The target is an aminopeptidase from Gammaproteobacteria, possibly just one domain of the enzyme. Its binding site is a patch of nonpolar side chains, supplied by a helix and nearby strands and bordered by polar residues.

The target's sequence: MTLLASLRGWLKAQQLDAVLLSSRQNKQPHLGISTGSGYVVISRESAHILVDSRYYADVEARTQGYQLHLLDATNTLTTIVNQIIADEQLQTLGFEGQQVSWGNRAPLAV

The starting design, an 81-residue minibinder: SYRYAAPGAGFEVEEDGDDLNVAMAVRTKEGRAQLLELRVRRSASDDEIRAAFDRLAAENPNVDRASVRRRAEAFIRALRQ

Computed backbone of the complex, before any changes:
């Protein structure tokens, strides 16, 4: 099963139309590089990579089957993602876990 | 296989000095998702955060205001944990 097919199966199981990926761990399989910047948006019908000019050429050379979007001062995360939402009439957008207090950063239970 | 920490937390937060850049998905009056973004001070009180989200909703009249208020309360809870 391909990476996108597996992720789309997960979207269906979660009743989500799309997911926004921002963590290095979840972005790396799609980008082919590890970076703290940039985003990946996977919907049931499309796949998107959002990176700035530092990474755009490298990611373009490493990837197939994604629509690439250049992040800059006018093509922001919200501008690009809201266009994707409008184009596909998405009703839900999933995020990775909460960044403020997620995971192993919780206080230890004593 | 492919792992995710948790689906649908509703926001992404990036720290930028004394500020937090917050992106969140809200519901439009038509029932679709829309991503909104705002900046709040790291030191903001709960009431200052609520006011910032209220301004964001006012600036985006196509979004459901109750959806924005739900995101504000979820964000405050996450910050105060």

Every structure and binding outcome here is a computational estimate, and none has been measured.

At the start, L35 on the binder's fourth strand rests against target L77, T78, V81 and F95, while binder A33 makes a backbone hydrogen bond with target L90. The binder's first strand reaches toward target L3, L7 and W10. Each step makes substitutions in the running best, which is replaced only when a variant beats it.

Does G10A/L36R give the target a stronger partner than the starting design? Binder G10, in a loop, grazes target F95, and L36, on the fourth strand, grazes target T78. No, the predicted partner is weaker, and the start stays. A10 settles against target F95 and R36 brushes target N82, but the binder shifts, losing A25's contact with target L93 and A33's bond to target L90. Those losses may outweigh the new packing.

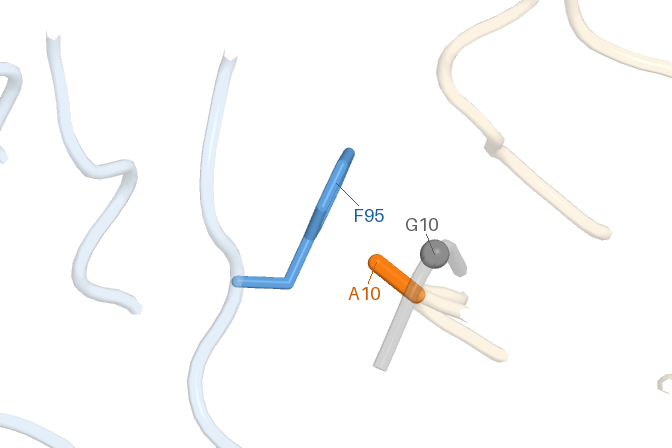
G10A beside target F95, with the old side chain gray, the new one orange and target residues blue. These views use one predicted model apiece and draw its polar contacts as dashes; the text counts only contacts that most of the models share.

In what direction, if any, does A6F/E12I move binding? First-strand A6 shares a backbone hydrogen bond with target G97, while second-strand E12 hydrogen-bonds to target S22 and leans on F95. Predicted binding stays put, so neither is kept. F6 only skims target F95, while I12 nestles among target L20, S22, Y39 and F95. Added nonpolar contact may roughly repay the lost hydrogen bonds.

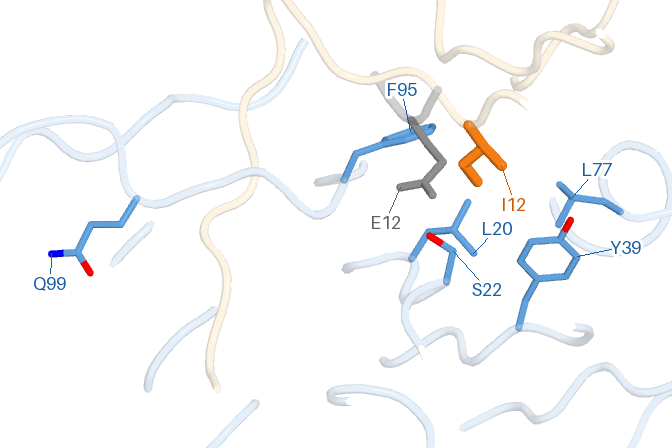
E12I among target L20, S22, Y39 and F95.

What happens to affinity with G10P/A23L? Loop residue G10 lightly touches target F95, and third-strand A23 only just reaches target L77 and F95. Predicted affinity rises sharply, making this the running best. L23 now presses against target L77, while P10 still only grazes target F95. In the shifted pose, binder L35 gains target L93 and binder E37 eases off target T78. Leucine plausibly fills space that alanine leaves empty, and proline may stiffen the loop, but this step cannot separate their effects.

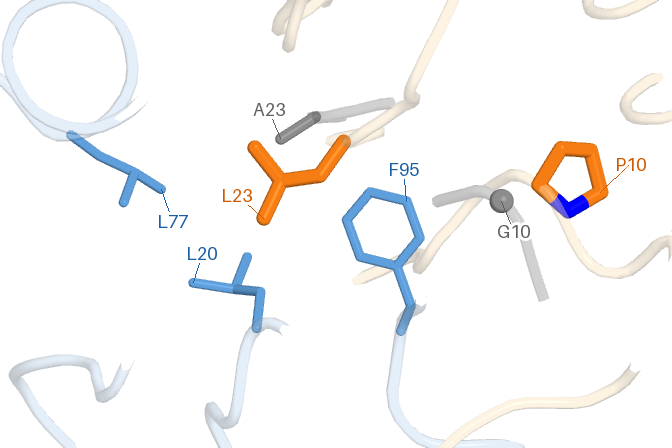
A23L and G10P near target L20, L77 and F95.

Is the binder a stronger partner with Y2F/F11L? First-strand Y2 lies against target L3 and L7, and second-strand F11 brushes target F95. No, it is predicted to be an equivalent one, and the running best stands. F2 holds on to target L7, and L11 is as marginal as its predecessor. Neither the hydroxyl at position 2 nor the ring at 11 seems essential.

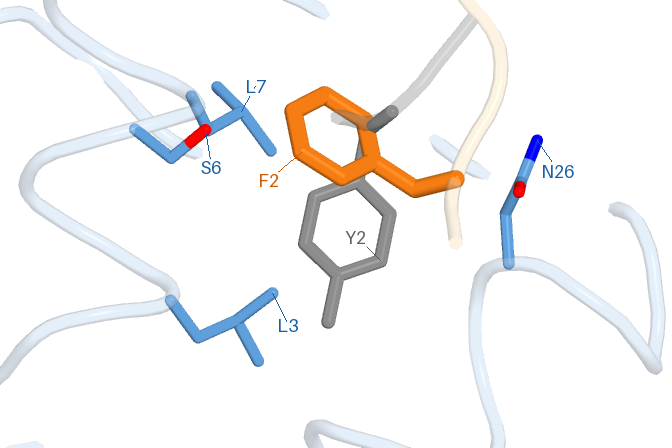
Y2F near target L3, L7 and N26, with the old binder laid onto the new pose.

Which way, if any, does Y4W/R41S move binding? First-strand Y4 sits among target L7, W10, V19, L21 and E96, while fourth-strand R41 has no lasting contact. Upward, in the prediction, and both carry forward. Surprisingly, W4 gives up that cluster and merely brushes target R105, while S41 stays out of contact. The binder repositions, and its A33 gains a backbone hydrogen bond with target Q91. That may help, but the substituted residues' own contacts do not explain the gain.

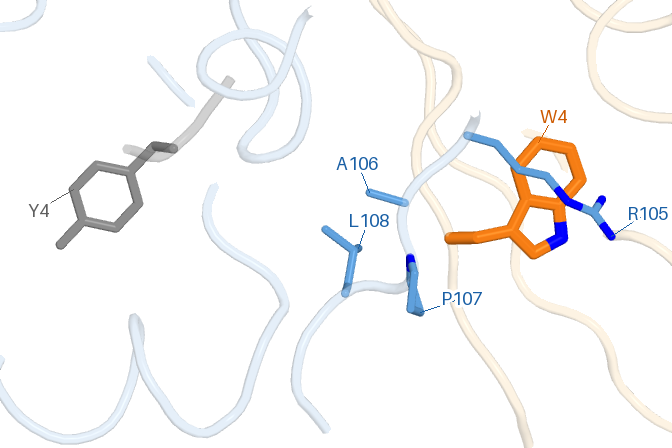
Y4W near target R105, A106, P107 and L108, with the old binder laid onto the new pose.

How does affinity respond to Y2R/L36I? Binder Y2 now has no settled partner, and L36 skims target T78. Computed affinity falls, so both are dropped. R2 finds no partner either, and I36 skims the same threonine. The pose moves and binder A33 loses its bond to target Q91, suggesting an indirect cost.

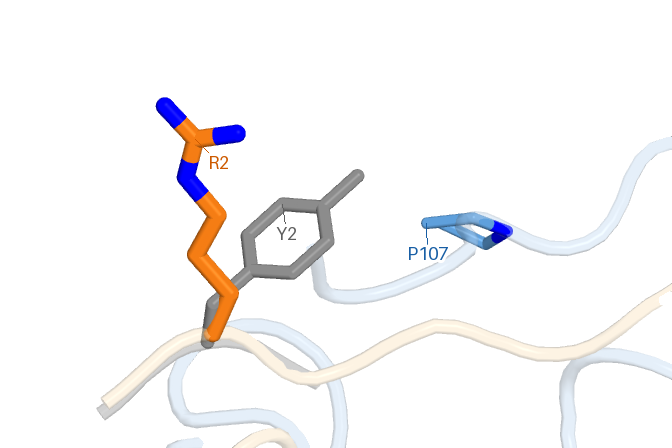
Y2R with target P107.

Would W4D/E37Q make a stronger partner than the running best? Binder W4 brushes target R105, and fourth-strand E37 brushes target T78. No, the modelled partner is weaker and is set aside. D4 just reaches target E96, and Q37 stays near target T78. Binder Y2 gains target L7, W10 and L21, but the bond to target Q91 goes. Putting an acid near a glutamate may be part of the penalty.

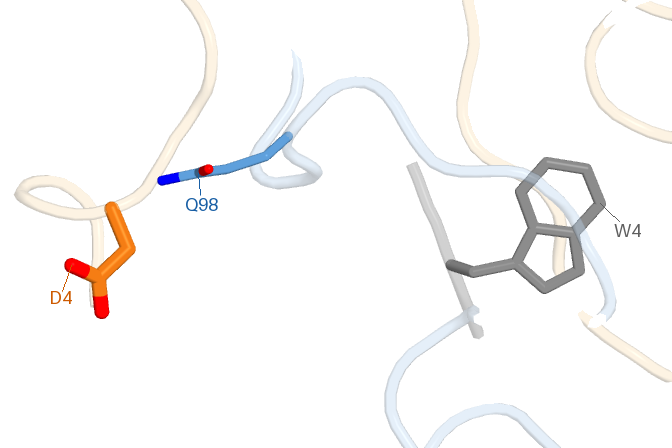
W4D with target Q98, the old binder laid onto the new pose.

Where does Y2E/E15L/R32E take binding? Binder Y2 and second-strand E15 lack stable contacts, while fourth-strand R32 rests on target Q89. Steeply downward, by the prediction, and none is kept. E32 still meets target Q89, E2 and L15 remain unengaged, and the shifted binder gains packing elsewhere while losing the bond to target Q91. The contacts hardly account for so large a drop, though the more negative net charge could contribute.

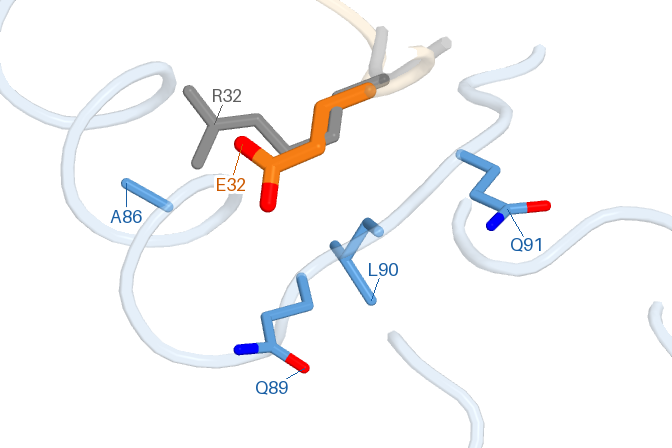
R32E beside target A86, Q89, L90 and Q91.

What does Y2V/E12R/R32I do to affinity? Binder Y2 is unengaged, R32 leans on target Q89, and E12 contacts target S22 and F95 near the like-charged E96. Predicted affinity holds steady, as does the running best. R12 preserves those contacts, adds target Q98 and forms a salt bridge with target E96. I32 retains target Q89, and V2 grazes target N26. The attractive charge pair brings no net gain, perhaps because the bond to target Q91 is lost.

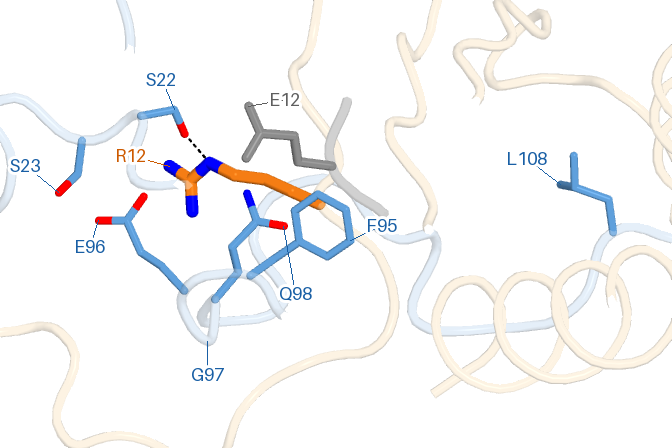
E12R among target S22, F95, E96 and Q98.

Does the target get a stronger partner from E37S/A78E? Binder E37 lightly touches target T78, and A78, on the second helix, lightly touches target R105. No, the prediction is a weaker one, so both are discarded. The new residues keep those faint contacts, and E78 forms no salt bridge. As the pose changes, binder L35 loses target L77 and L93, a plausible source of the decline.

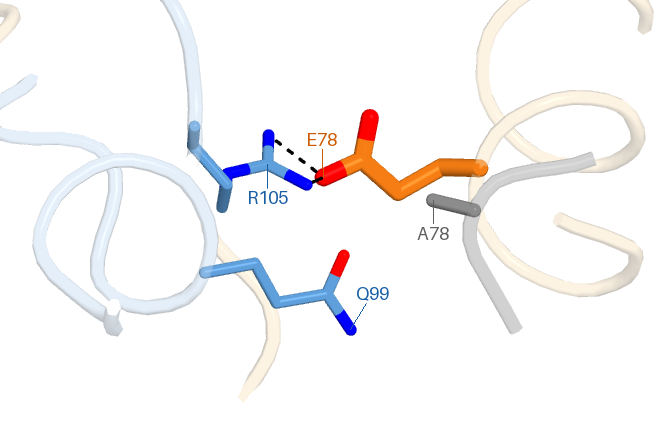
A78E near target Q99 and R105.

In which direction, if any, does F11I/L35F/E37D push binding? Binder F11 and E37 graze target F95 and T78 respectively, while L35 is surrounded by target L77, T78, V81, L93 and F95. In neither direction, by the computation, and nothing carries forward. F35 swaps target L93 for L20, D37 hydrogen-bonds to target T78, and I11 remains peripheral. Bonds to target S22 and Q91 disappear. The patch apparently accommodates a larger nonpolar residue at position 35.

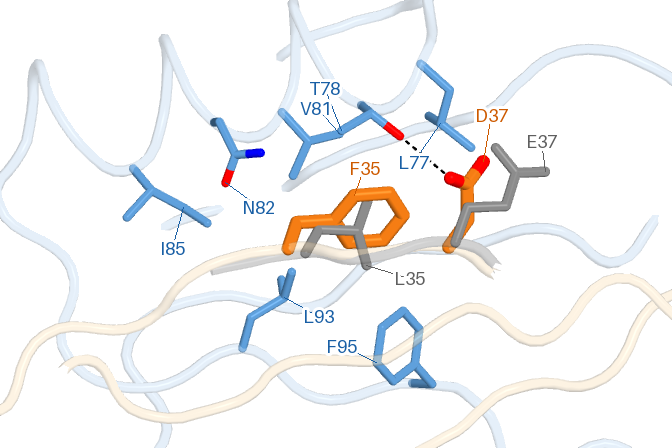
L35F and E37D against target L77, T78, V81, N82 and F95.

What becomes of affinity with W4F/F11I? Binder W4 and F11 make only glancing contact with target R105 and F95 respectively. Expected affinity holds level, leaving the running best in place. F4 tucks against target W10, L21, N26 and E96, and I11 meets target L108. Hydrogen bonds to target S22 and Q91 are again lost, possibly cancelling the extra packing.

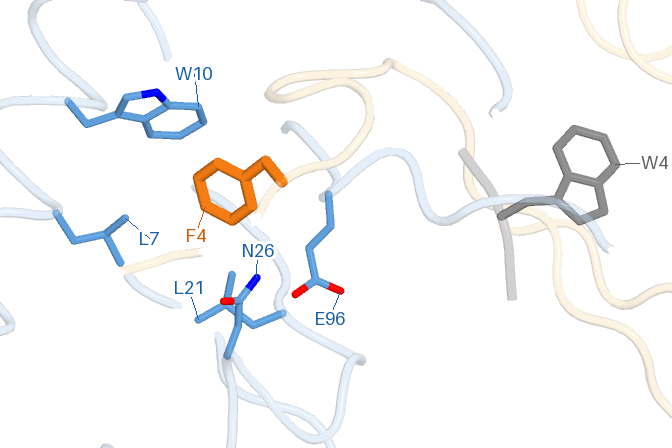
W4F among target W10, L21, N26 and E96, with the old binder laid onto the new pose.

Can A9P/L23A make the binder a stronger partner? Loop residue A9 brushes target Q98, and L23 presses on target L77. No, it is predicted to be far weaker, and neither is adopted. P9 grazes target F95 and G97, A23 scarcely reaches target L77, and binder L35 loses target L93. This undoes packing that arrived with G10P/A23L, supporting a role for the leucine, although a second consecutive proline could also strain the loop.

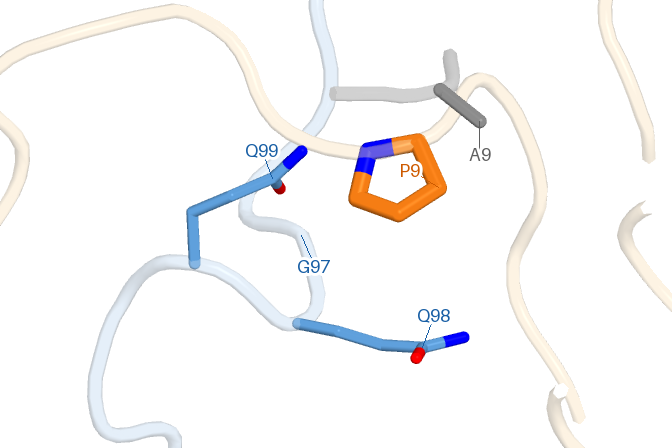
A9P near target G97, Q98 and Q99.

Which way does binding go with W4E/L35R, if it moves at all? Binder W4 skims target R105, while L35 fills the nonpolar patch and hydrogen-bonds through its backbone to target N82. Predicted binding goes far downward, and the variant is dropped. No reliable pose emerges, so its contacts are unknown. Burying a charged arginine among nonpolar residues is a likely problem, though the acid at position 4 may share the blame.

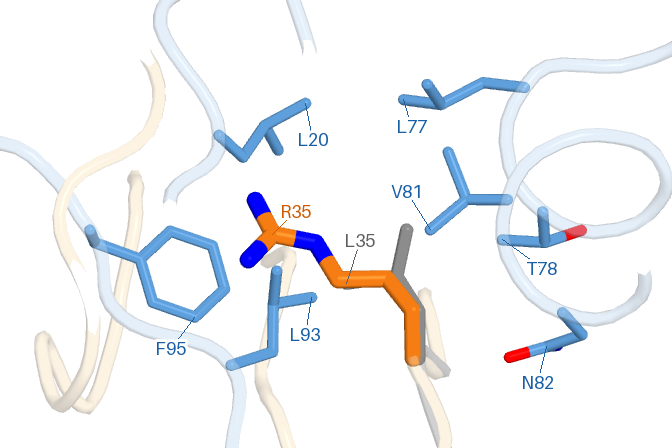
L35R among target L77, V81, L93 and F95, with the variant laid onto the earlier design's pose.

How does affinity fare under G8L/R27F? Loop residue G8 has no regular contact, and third-strand R27 just reaches target Q91. Modelled affinity falls heavily, so the running best remains. L8 finds target W10, L16 and F95, and F27 stays marginal, but binder A33 loses its bond to target Q91 and its packing against T92. Glycine may permit a loop shape that leucine disfavors.

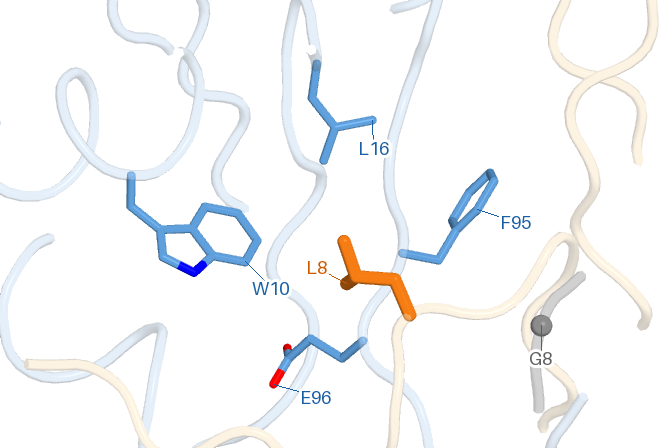
G8L near target W10, L16 and F95, with the old binder laid onto the new pose.

Does A9V/F11M/E30S offer the target a stronger partner? Binder A9 grazes target Q98, F11 grazes target F95, and loop residue E30 touches nothing consistently. Yes, a stronger one is predicted, and all three carry forward. Their own contacts hardly change. Instead, binder P7 gains target V100, G8 makes a backbone hydrogen bond with target Q98, and R32 reaches target I85, suggesting a better-seated loop and strand. Some packing on target L93 and F95 goes, as does the bond to Q91, which therefore seems dispensable.

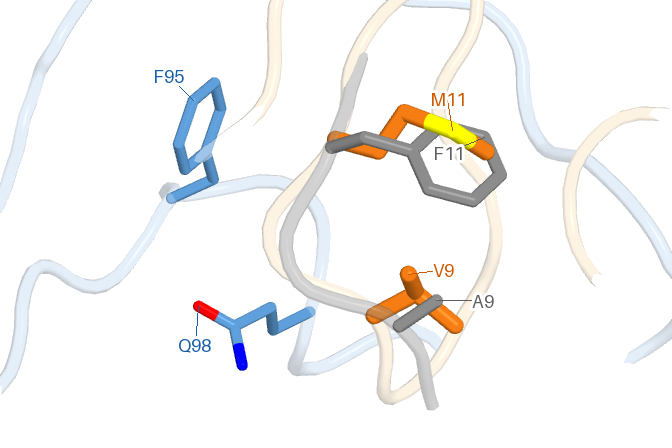
A9V and F11M beside target F95 and Q98.

In what direction, if any, does E12D/A78N send binding? Binder E12 hydrogen-bonds to target S22 and lies against F95 and L108, while binder A78 rests on target N104. Downward, in the prediction, so neither is kept. D12 gains a salt bridge with target R105 but loses L108, and N78 engages target W102. Binder R3 loses its bonds to target S22 and G36, and P7 leaves target V100. The rearrangement may cost more than the salt bridge returns.

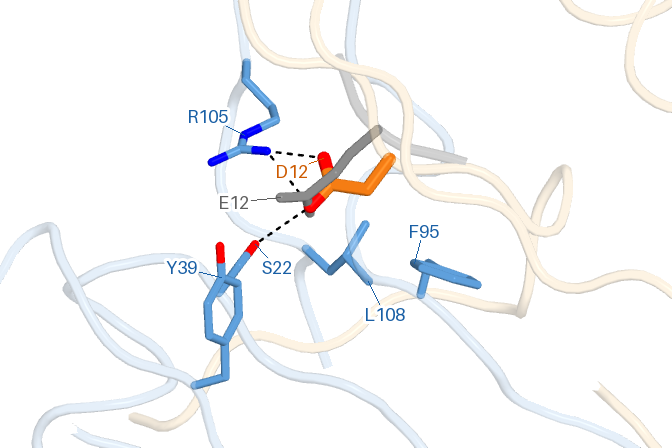
E12D among target S22, F95, R105 and L108.

The overall best design carries Y4W/A9V/G10P/F11M/A23L/E30S/R41S. It has a confidently modelled interface and is predicted to bind far better than the start.

Its sequence: SYRWAAPGVPMEVEEDGDDLNVLMAVRTKSGRAQLLELRVSRSASDDEIRAAFDRLAAENPNVDRASVRRRAEAFIRALRQ

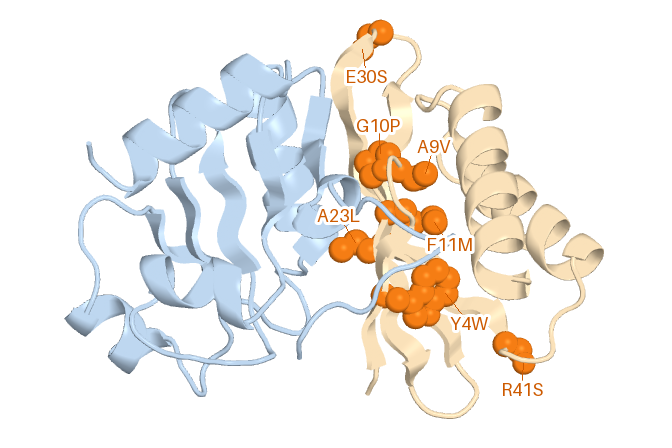
The final complex, with the target pale blue, the binder pale orange and side chains that differ from the start as orange spheres.

The predictions favor a binder that covers target L77, V81, L93 and F95 with nonpolar side chains. That means leucine rather than alanine at binder position 23 and leucine or phenylalanine at 35, with A25 alongside. Backbone hydrogen bonds frame this core, from binder A33 to target L90, L35 to target N82, and G8 to target Q98. In the final model, binder R3 and A5 also pair with the backbone of target L108 and A106.

Around the core, the favored design has glycine at 8, valine at 9, proline at 10 and an aromatic residue at 4. Position 12 appears to accept glutamate, isoleucine or arginine against target F95, while the variant with the shorter aspartate fares worse. Because substitutions always come in groups here, each preference is an inference.

The predictions argue against charge at 35, acids at 4 or 32, bulk at 8, proline at 9 and replacing L36 with arginine or isoleucine. They also caution against judging a substitution by its new contacts alone, since extra packing or a salt bridge often comes with a shift that loosens the interface elsewhere.